# Reshaping a nanobody against a Bacillaceae head-tail connector protein

The starting design is a nanobody that lies across a mostly helical surface of its target, a head-tail connector protein from Bacillaceae, possibly represented by a single domain. All structures and outcomes here are predictions, with no measured affinities behind them.

Target sequence: MLELAKEYLRVDGNDEDLIIRSLIDTAKQYIKSATNVDYKEDNHAYKMVVLLLTTRWYENRNLVGKNDDLDYTISSMLLQIELDGDSREVN

Starting nanobody: QVQLQESGGGLVQAGGSLRLSCAVSGITFPILLVYWYRQAPGKQRELVAIINGGGTTYYADSAKGRFTISRDNTKNTVYLQMDNLKPEDTAVYYCNALIGFGYYWGQGTQVTVSS

Residues are numbered sequentially along each chain, not by an antibody scheme. The binder's Tyr35, Leu47 and Ile50 gather around target Leu18 and Ile19. Further along that helix, binder Leu33 rests against Ser22, Leu23 and Thr26, and binder Tyr58 hydrogen-bonds to Asp25. Leu32 of CDR1 joins Leu98, Phe101 and Tyr103 of CDR3 around target Trp57.

## 1. L33T and Y103T

What happens when L33T and Y103T put threonines into CDR1 and CDR3? The mutant ranks far lower than the start. Binder Leu33 packed against target Ser22, Leu23 and Thr26, while Tyr103 lay against target Trp57, Asn60 and Arg61 and hydrogen-bonded to the Trp57 backbone. No reliable pose emerges with both shortened, so the blame cannot be divided.

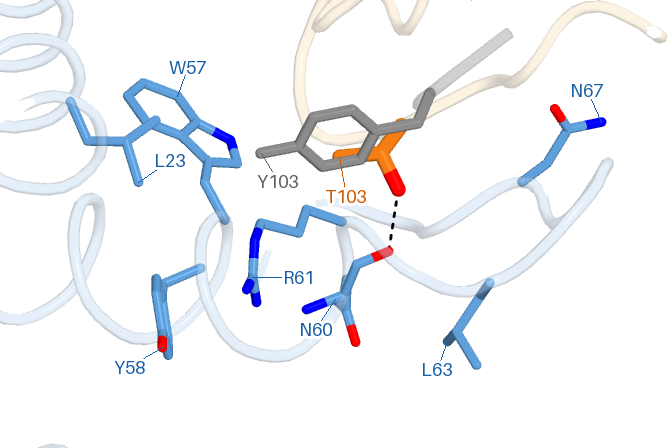
Y103T near target Trp57, Asn60 and Arg61, with the old side chain gray, the new one orange and target residues blue. In every panel, a dashed line is a polar contact in that particular model; the description keeps to bonds found in a majority of the models.

## 2. Y35T, Y59Q and G100L

How do Y35T, Y59Q and G100L fare, one in each CDR? Together they are predicted to be damaging. Leu100 reaches target Tyr30 and Leu70, but Thr35 nearly loses the tyrosine's contact with target Ile19, and position 59 stays peripheral. Binder Leu33 and Phe101 also give up some packing, so the losses may outweigh what the new leucine adds.

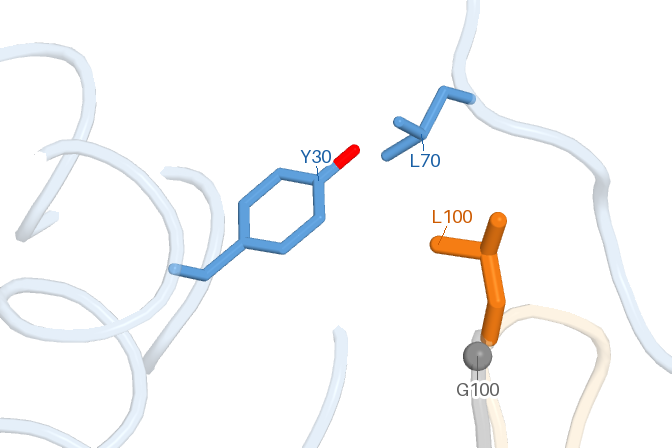
G100L beside target Tyr30 and Leu70.

## 3. Y58S and G102Q

What about Y58S in CDR2 with G102Q in CDR3? The pair is predicted to be tolerated, ranking about level with the start, which remains the running best. Serine loses the tyrosine's packing on target Ser22 and its hydrogen bond to Asp25. Binder Asn52 and Thr56 now bond to that aspartate, which may compensate, while Gln102 finds no lasting partner.

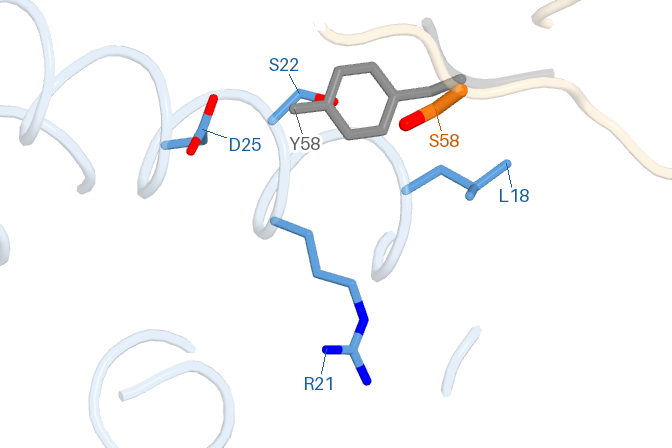
Y58S with target Leu18, Arg21, Ser22 and Asp25.

## 4. N52H

Where does N52H, alone in CDR2, leave the design? It ranks far lower. Asn52 only grazed target Asp25, Thr26 and Gln29, yet with histidine the nanobody cannot be placed with confidence. Those faint contacts do not explain such a drop, though the ring may be too bulky this close to the helix.

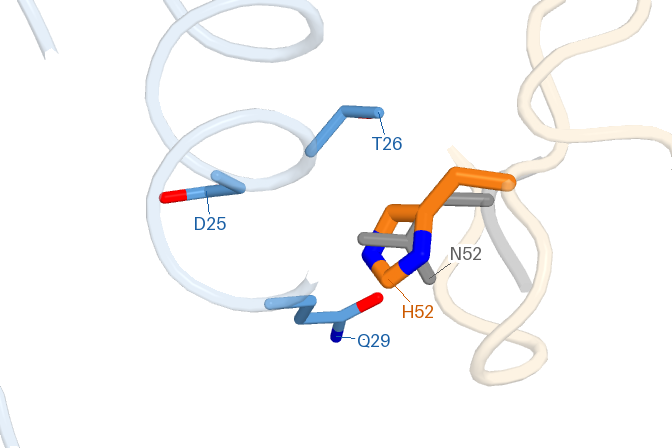
N52H facing target Asp25, Thr26 and Gln29.

## 5. Y103K

What does Y103K do in CDR3? This substitution is predicted to be damaging. The tyrosine offered target Trp57, Asn60 and Arg61 a flat ring, along with a hydrogen bond to the Trp57 backbone, and the lysine mutant has no dependable pose. A flexible, positive chain is probably a poor replacement, especially beside an arginine.

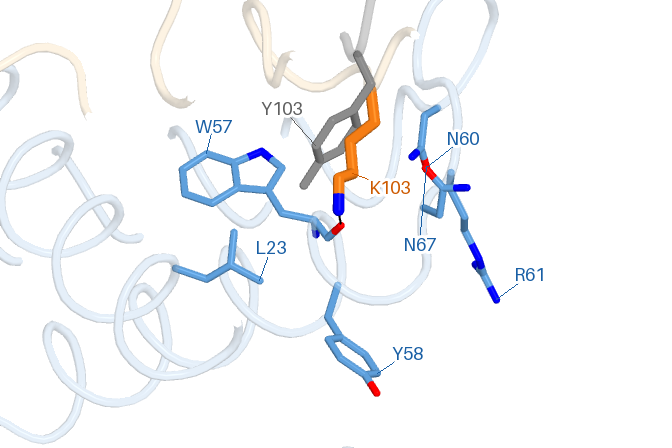
Y103K near target Trp57, Asn60 and Arg61.

## 6. L33N

And if L33N puts an amide into CDR1? The mutant ranks higher and becomes the running best. Where leucine packed against target Ser22, Leu23 and Thr26, asparagine hydrogen-bonds to Ser22 and Thr26. Both carry hydroxyls, so a polar group of similar size plausibly suits them better. Elsewhere, binder Tyr104 gains contact with target Lys66, and binder Leu32 leaves target Tyr30.

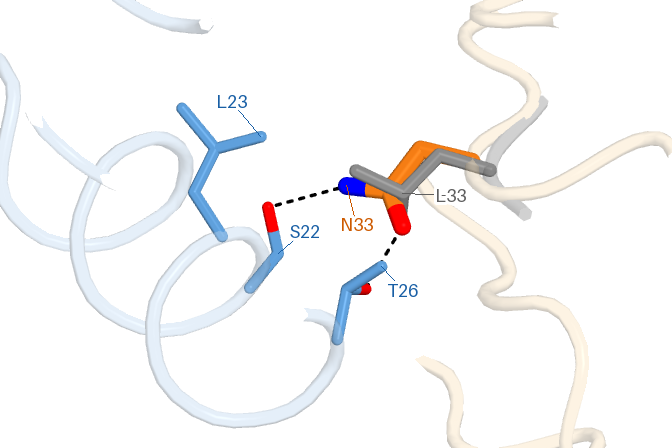
L33N beside target Ser22, Leu23 and Thr26.

## 7. L98F

With Asn33 carried forward, how does L98F in CDR3 compare? It ranks lower. Either side chain packs against target Trp57, but with phenylalanine, binder Leu32 loses target Thr26 and Trp57, and binder Phe101 loses target Leu53. The larger ring appears to fit at its neighbours' expense.

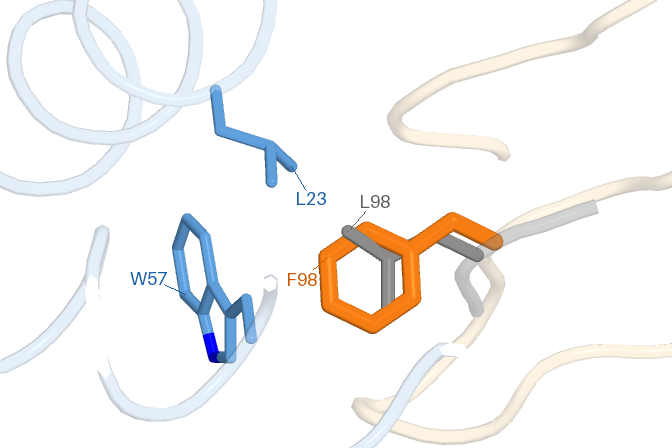
L98F with target Leu23 and Trp57.

## 8. I50S, N52Q and Y103D

What follows from I50S and N52Q in CDR2, plus Y103D in CDR3? The combination is predicted to be severely damaging, and no convincing pose is found. It removes the isoleucine covering target Leu18, Ile19 and Ser22, lengthens the side chain at 52, and replaces the ring beside target Trp57 with a small acid. Any of these could contribute.

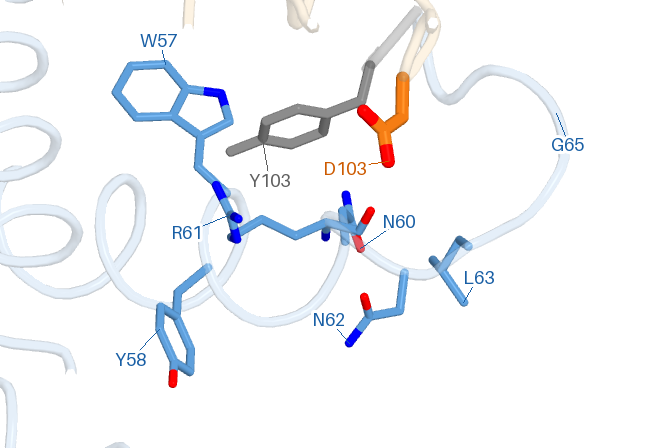
Y103D laid onto the earlier design's pose, near target Trp57, Asn60 and Arg61.

## 9. N33T and Y58S

How does the design take N33T in CDR1 with Y58S in CDR2? It ranks far below the running best. Thr33 keeps the hydrogen bond to target Thr26 but not to Ser22, and Ser58 gives up both the Ser22 packing and the bond to target Asp25. Y58S was tolerated in other company, so the cost may come from Thr33 or from loosening both contacts with Ser22 at once.

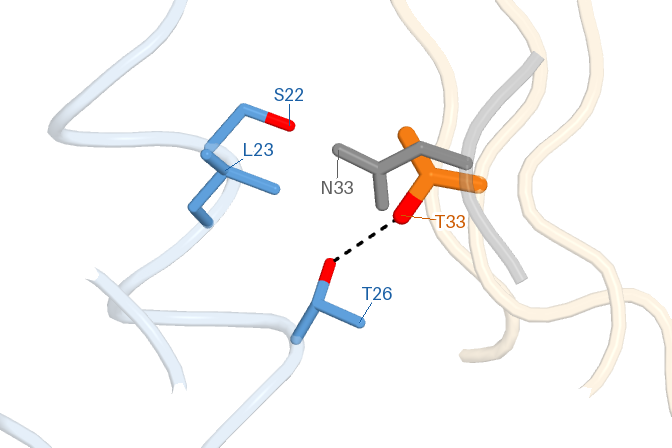
N33T beside target Ser22, Leu23 and Thr26.

## 10. L32V

What comes of trimming one carbon from CDR1 with L32V? The substitution is predicted to be damaging. Valine still packs against target Thr26 and Trp57, as leucine did. Further off, binder Tyr104 loses target Lys66 while binder Tyr58 gains target Leu18, so the contacts offer no clear explanation.

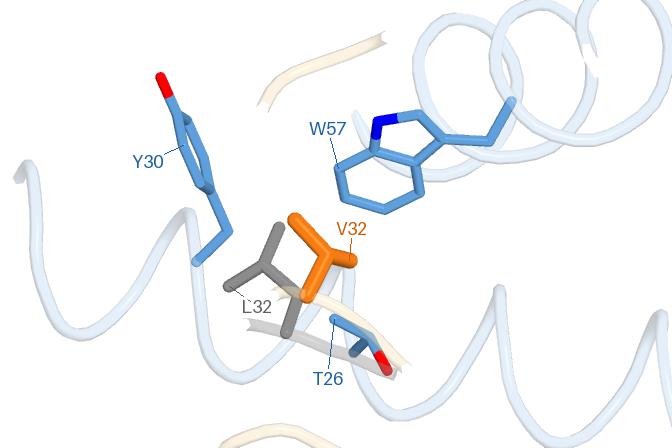
L32V among target Thr26, Tyr30 and Trp57.

## 11. N52T, G54D and G102S

What about N52T and G54D in CDR2, joined by G102S in CDR3? The trio is predicted to be advantageous, and all three enter the running best. Each position previously just brushed the target. Now Thr52 hydrogen-bonds to target Gln29, Asp54 packs against that glutamine and bonds to it through both backbone and side chain, and Ser102 bonds to the backbone of target Gly65 and Asn67. Small polar groups seem to suit these exposed partners, although no single substitution can take the credit.

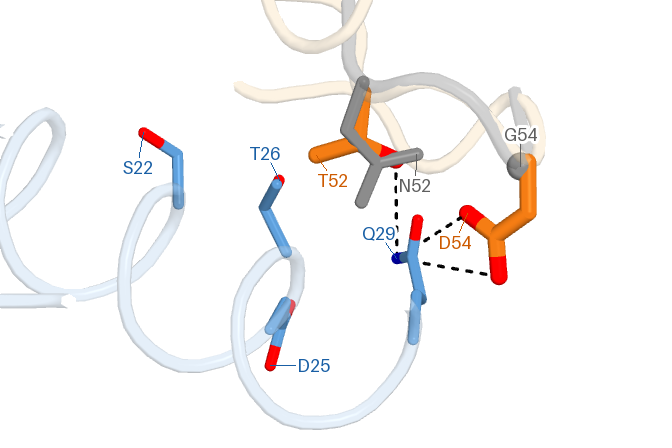
N52T and G54D with target Ser22, Asp25, Thr26 and Gln29.

## 12. Y35P, I50G and Y58S

Where do Y35P in CDR1 and I50G and Y58S in CDR2 place the mutant? Far lower in the ranking, and without a trustworthy pose. The old side chains together covered target Leu18, Ile19, Arg21 and Ser22 and bonded to Asp25. Their replacements probably leave that stretch bare, and proline and glycine may also unsettle the nanobody's strands.

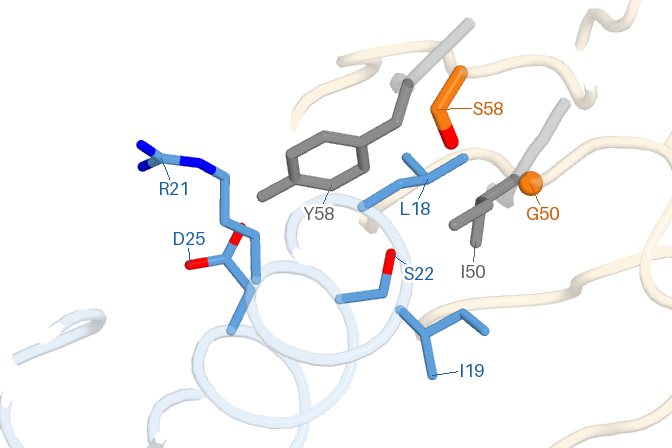
Y58S and I50G facing target Leu18, Ile19, Arg21, Ser22 and Asp25.

## 13. Y104H

What is the effect of Y104H in CDR3? It is predicted to be tolerated, with essentially no change in rank, and the running best keeps its tyrosine. By now Tyr104 only skims target Lys66, and histidine makes no steady contact, so there was probably little to lose.

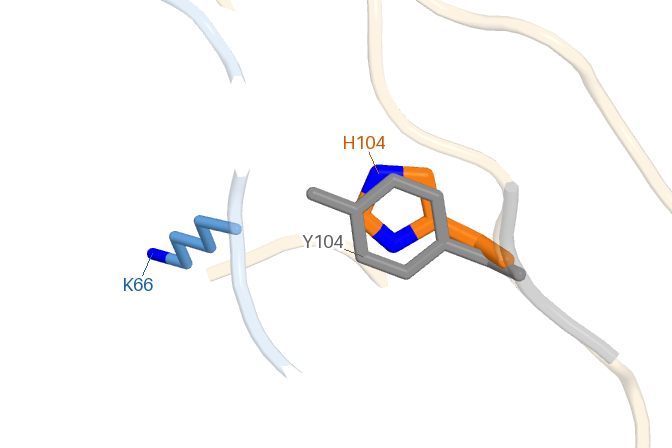
Y104H near target Lys66.

## 14. T56L, Y58W and Y104H

And when Y104H comes with T56L and Y58W in CDR2? This mutant ranks far lower, and its placement is uncertain. Binder Thr56 sat at the fringe of target Asp25 and Gln29, while binder Tyr58 lay against Leu18, Arg21 and Ser22 and bonded to Asp25. Since Y104H alone was tolerated, suspicion falls on the two bulkier CDR2 side chains, which may crowd the helix.

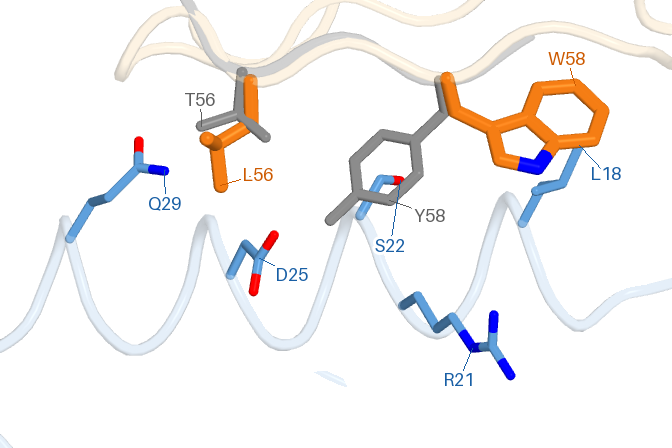
Y58W and T56L laid onto the earlier design's pose, near target Leu18, Arg21, Ser22, Asp25 and Gln29.

## 15. D54E and Y103H

How do D54E in CDR2 and Y103H in CDR3 turn out? They are predicted to be strongly damaging. Glu54 still touches target Gln29 but loses the aspartate's hydrogen bonds. His103 keeps the bond to the target's Trp57 backbone and the contact with Arg61, but no longer packs against Trp57 or Asn60. Preserving a charge and a ring apparently does not preserve the fit, though either substitution could dominate.

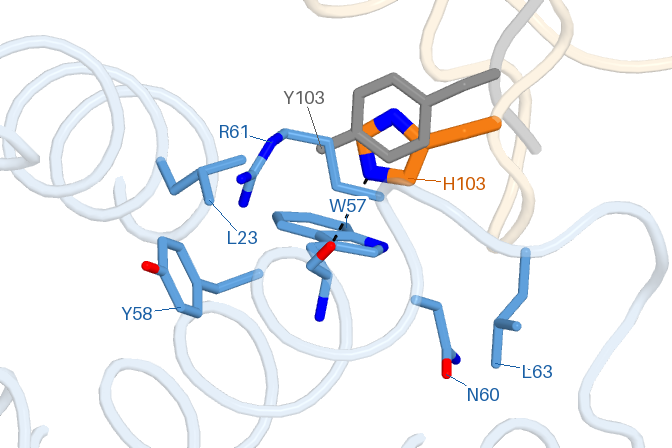
Y103H near target Trp57, Asn60 and Arg61.

## 16. G100L and Y103S

What if CDR3 takes both G100L and Y103S? The result ranks far lower. Leu100 retains the glycine's backbone bond to target Trp57 and adds packing on Tyr30. Ser103 bonds to the target backbone at Arg61 and Gly65 but abandons Trp57 and Asn60, and binder Phe101 loses target Arg56 and Asn60. The new contacts seem unable to make up for those lost around the tryptophan.

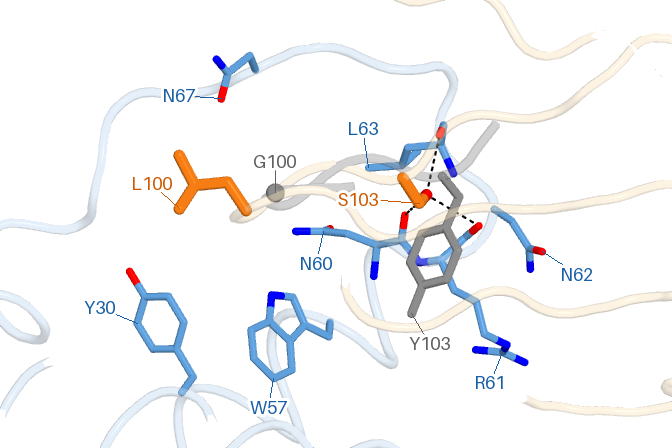
Y103S and G100L with target Tyr30, Trp57, Asn60 and Arg61.

## 17. F29E and T57P

What do F29E in CDR1 and T57P in CDR2 bring? The mutant ranks higher, and both substitutions are kept. Phe29 packed against target Asp68, whereas Glu29 has no steady partner, and position 57 has none before or after. Binder Ser102 gains packing on target Lys66, but the contacts do not really explain the rise. Proline might stiffen CDR2, though its effect is not isolated.

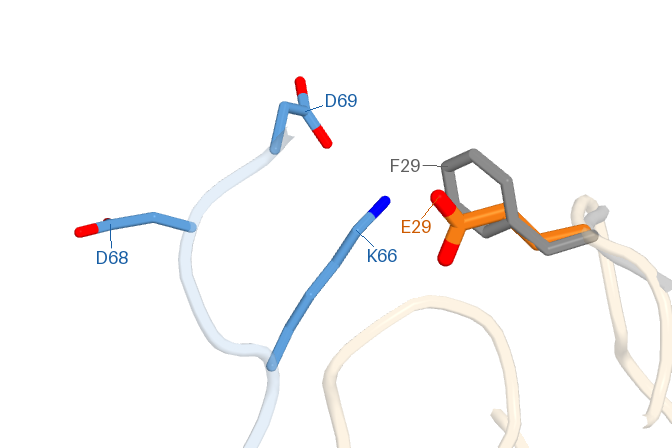
F29E with target Lys66, Asp68 and Asp69.

## The resulting design and what the target favors

The overall best design carries F29E, L33N, N52T, G54D, T57P and G102S. It ranks far higher than the start, and its interface is predicted with confidence.

Final nanobody: QVQLQESGGGLVQAGGSLRLSCAVSGITEPILNVYWYRQAPGKQRELVAIITGDGTPYYADSAKGRFTISRDNTKNTVYLQMDNLKPEDTAVYYCNALIGFSYYWGQGTQVTVSS

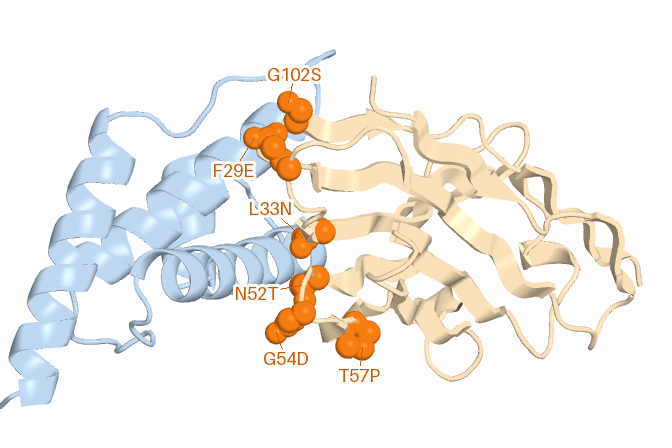
The final complex, with the target pale blue, the binder pale orange and side chains that differ from the start as orange spheres.

The predictions favor a binder that covers two hydrophobic patches. Around target Trp57, they favor leucines at binder positions 32 and 98 and tyrosine at 103, alongside Gly100 and the broadly contacting Phe101, which was never varied. Every mutant lacking Tyr103 ranks lower, though only the lysine was tried alone. Around target Leu18 and Ile19, binder Tyr35, Ile50, Tyr58 and framework Leu47 supply the cover, although their separate contributions remain unresolved.

At the target's polar sites, the predictions favor compact hydrogen-bonding side chains. Binder Asn33, facing target Ser22 and Thr26, is the clearest case. Thr52 and Asp54 at target Gln29, with Ser102 at the target loop around Asn67, are supported as a group. Glu29 and Pro57 are favored as a pair without steadily touching the target.

The changes to avoid, on these predictions, are histidine at binder position 52, phenylalanine at 98, valine at 32, replacing Tyr103, and stripping several packing side chains at once. A new contact is best judged together with whatever its neighbours lose.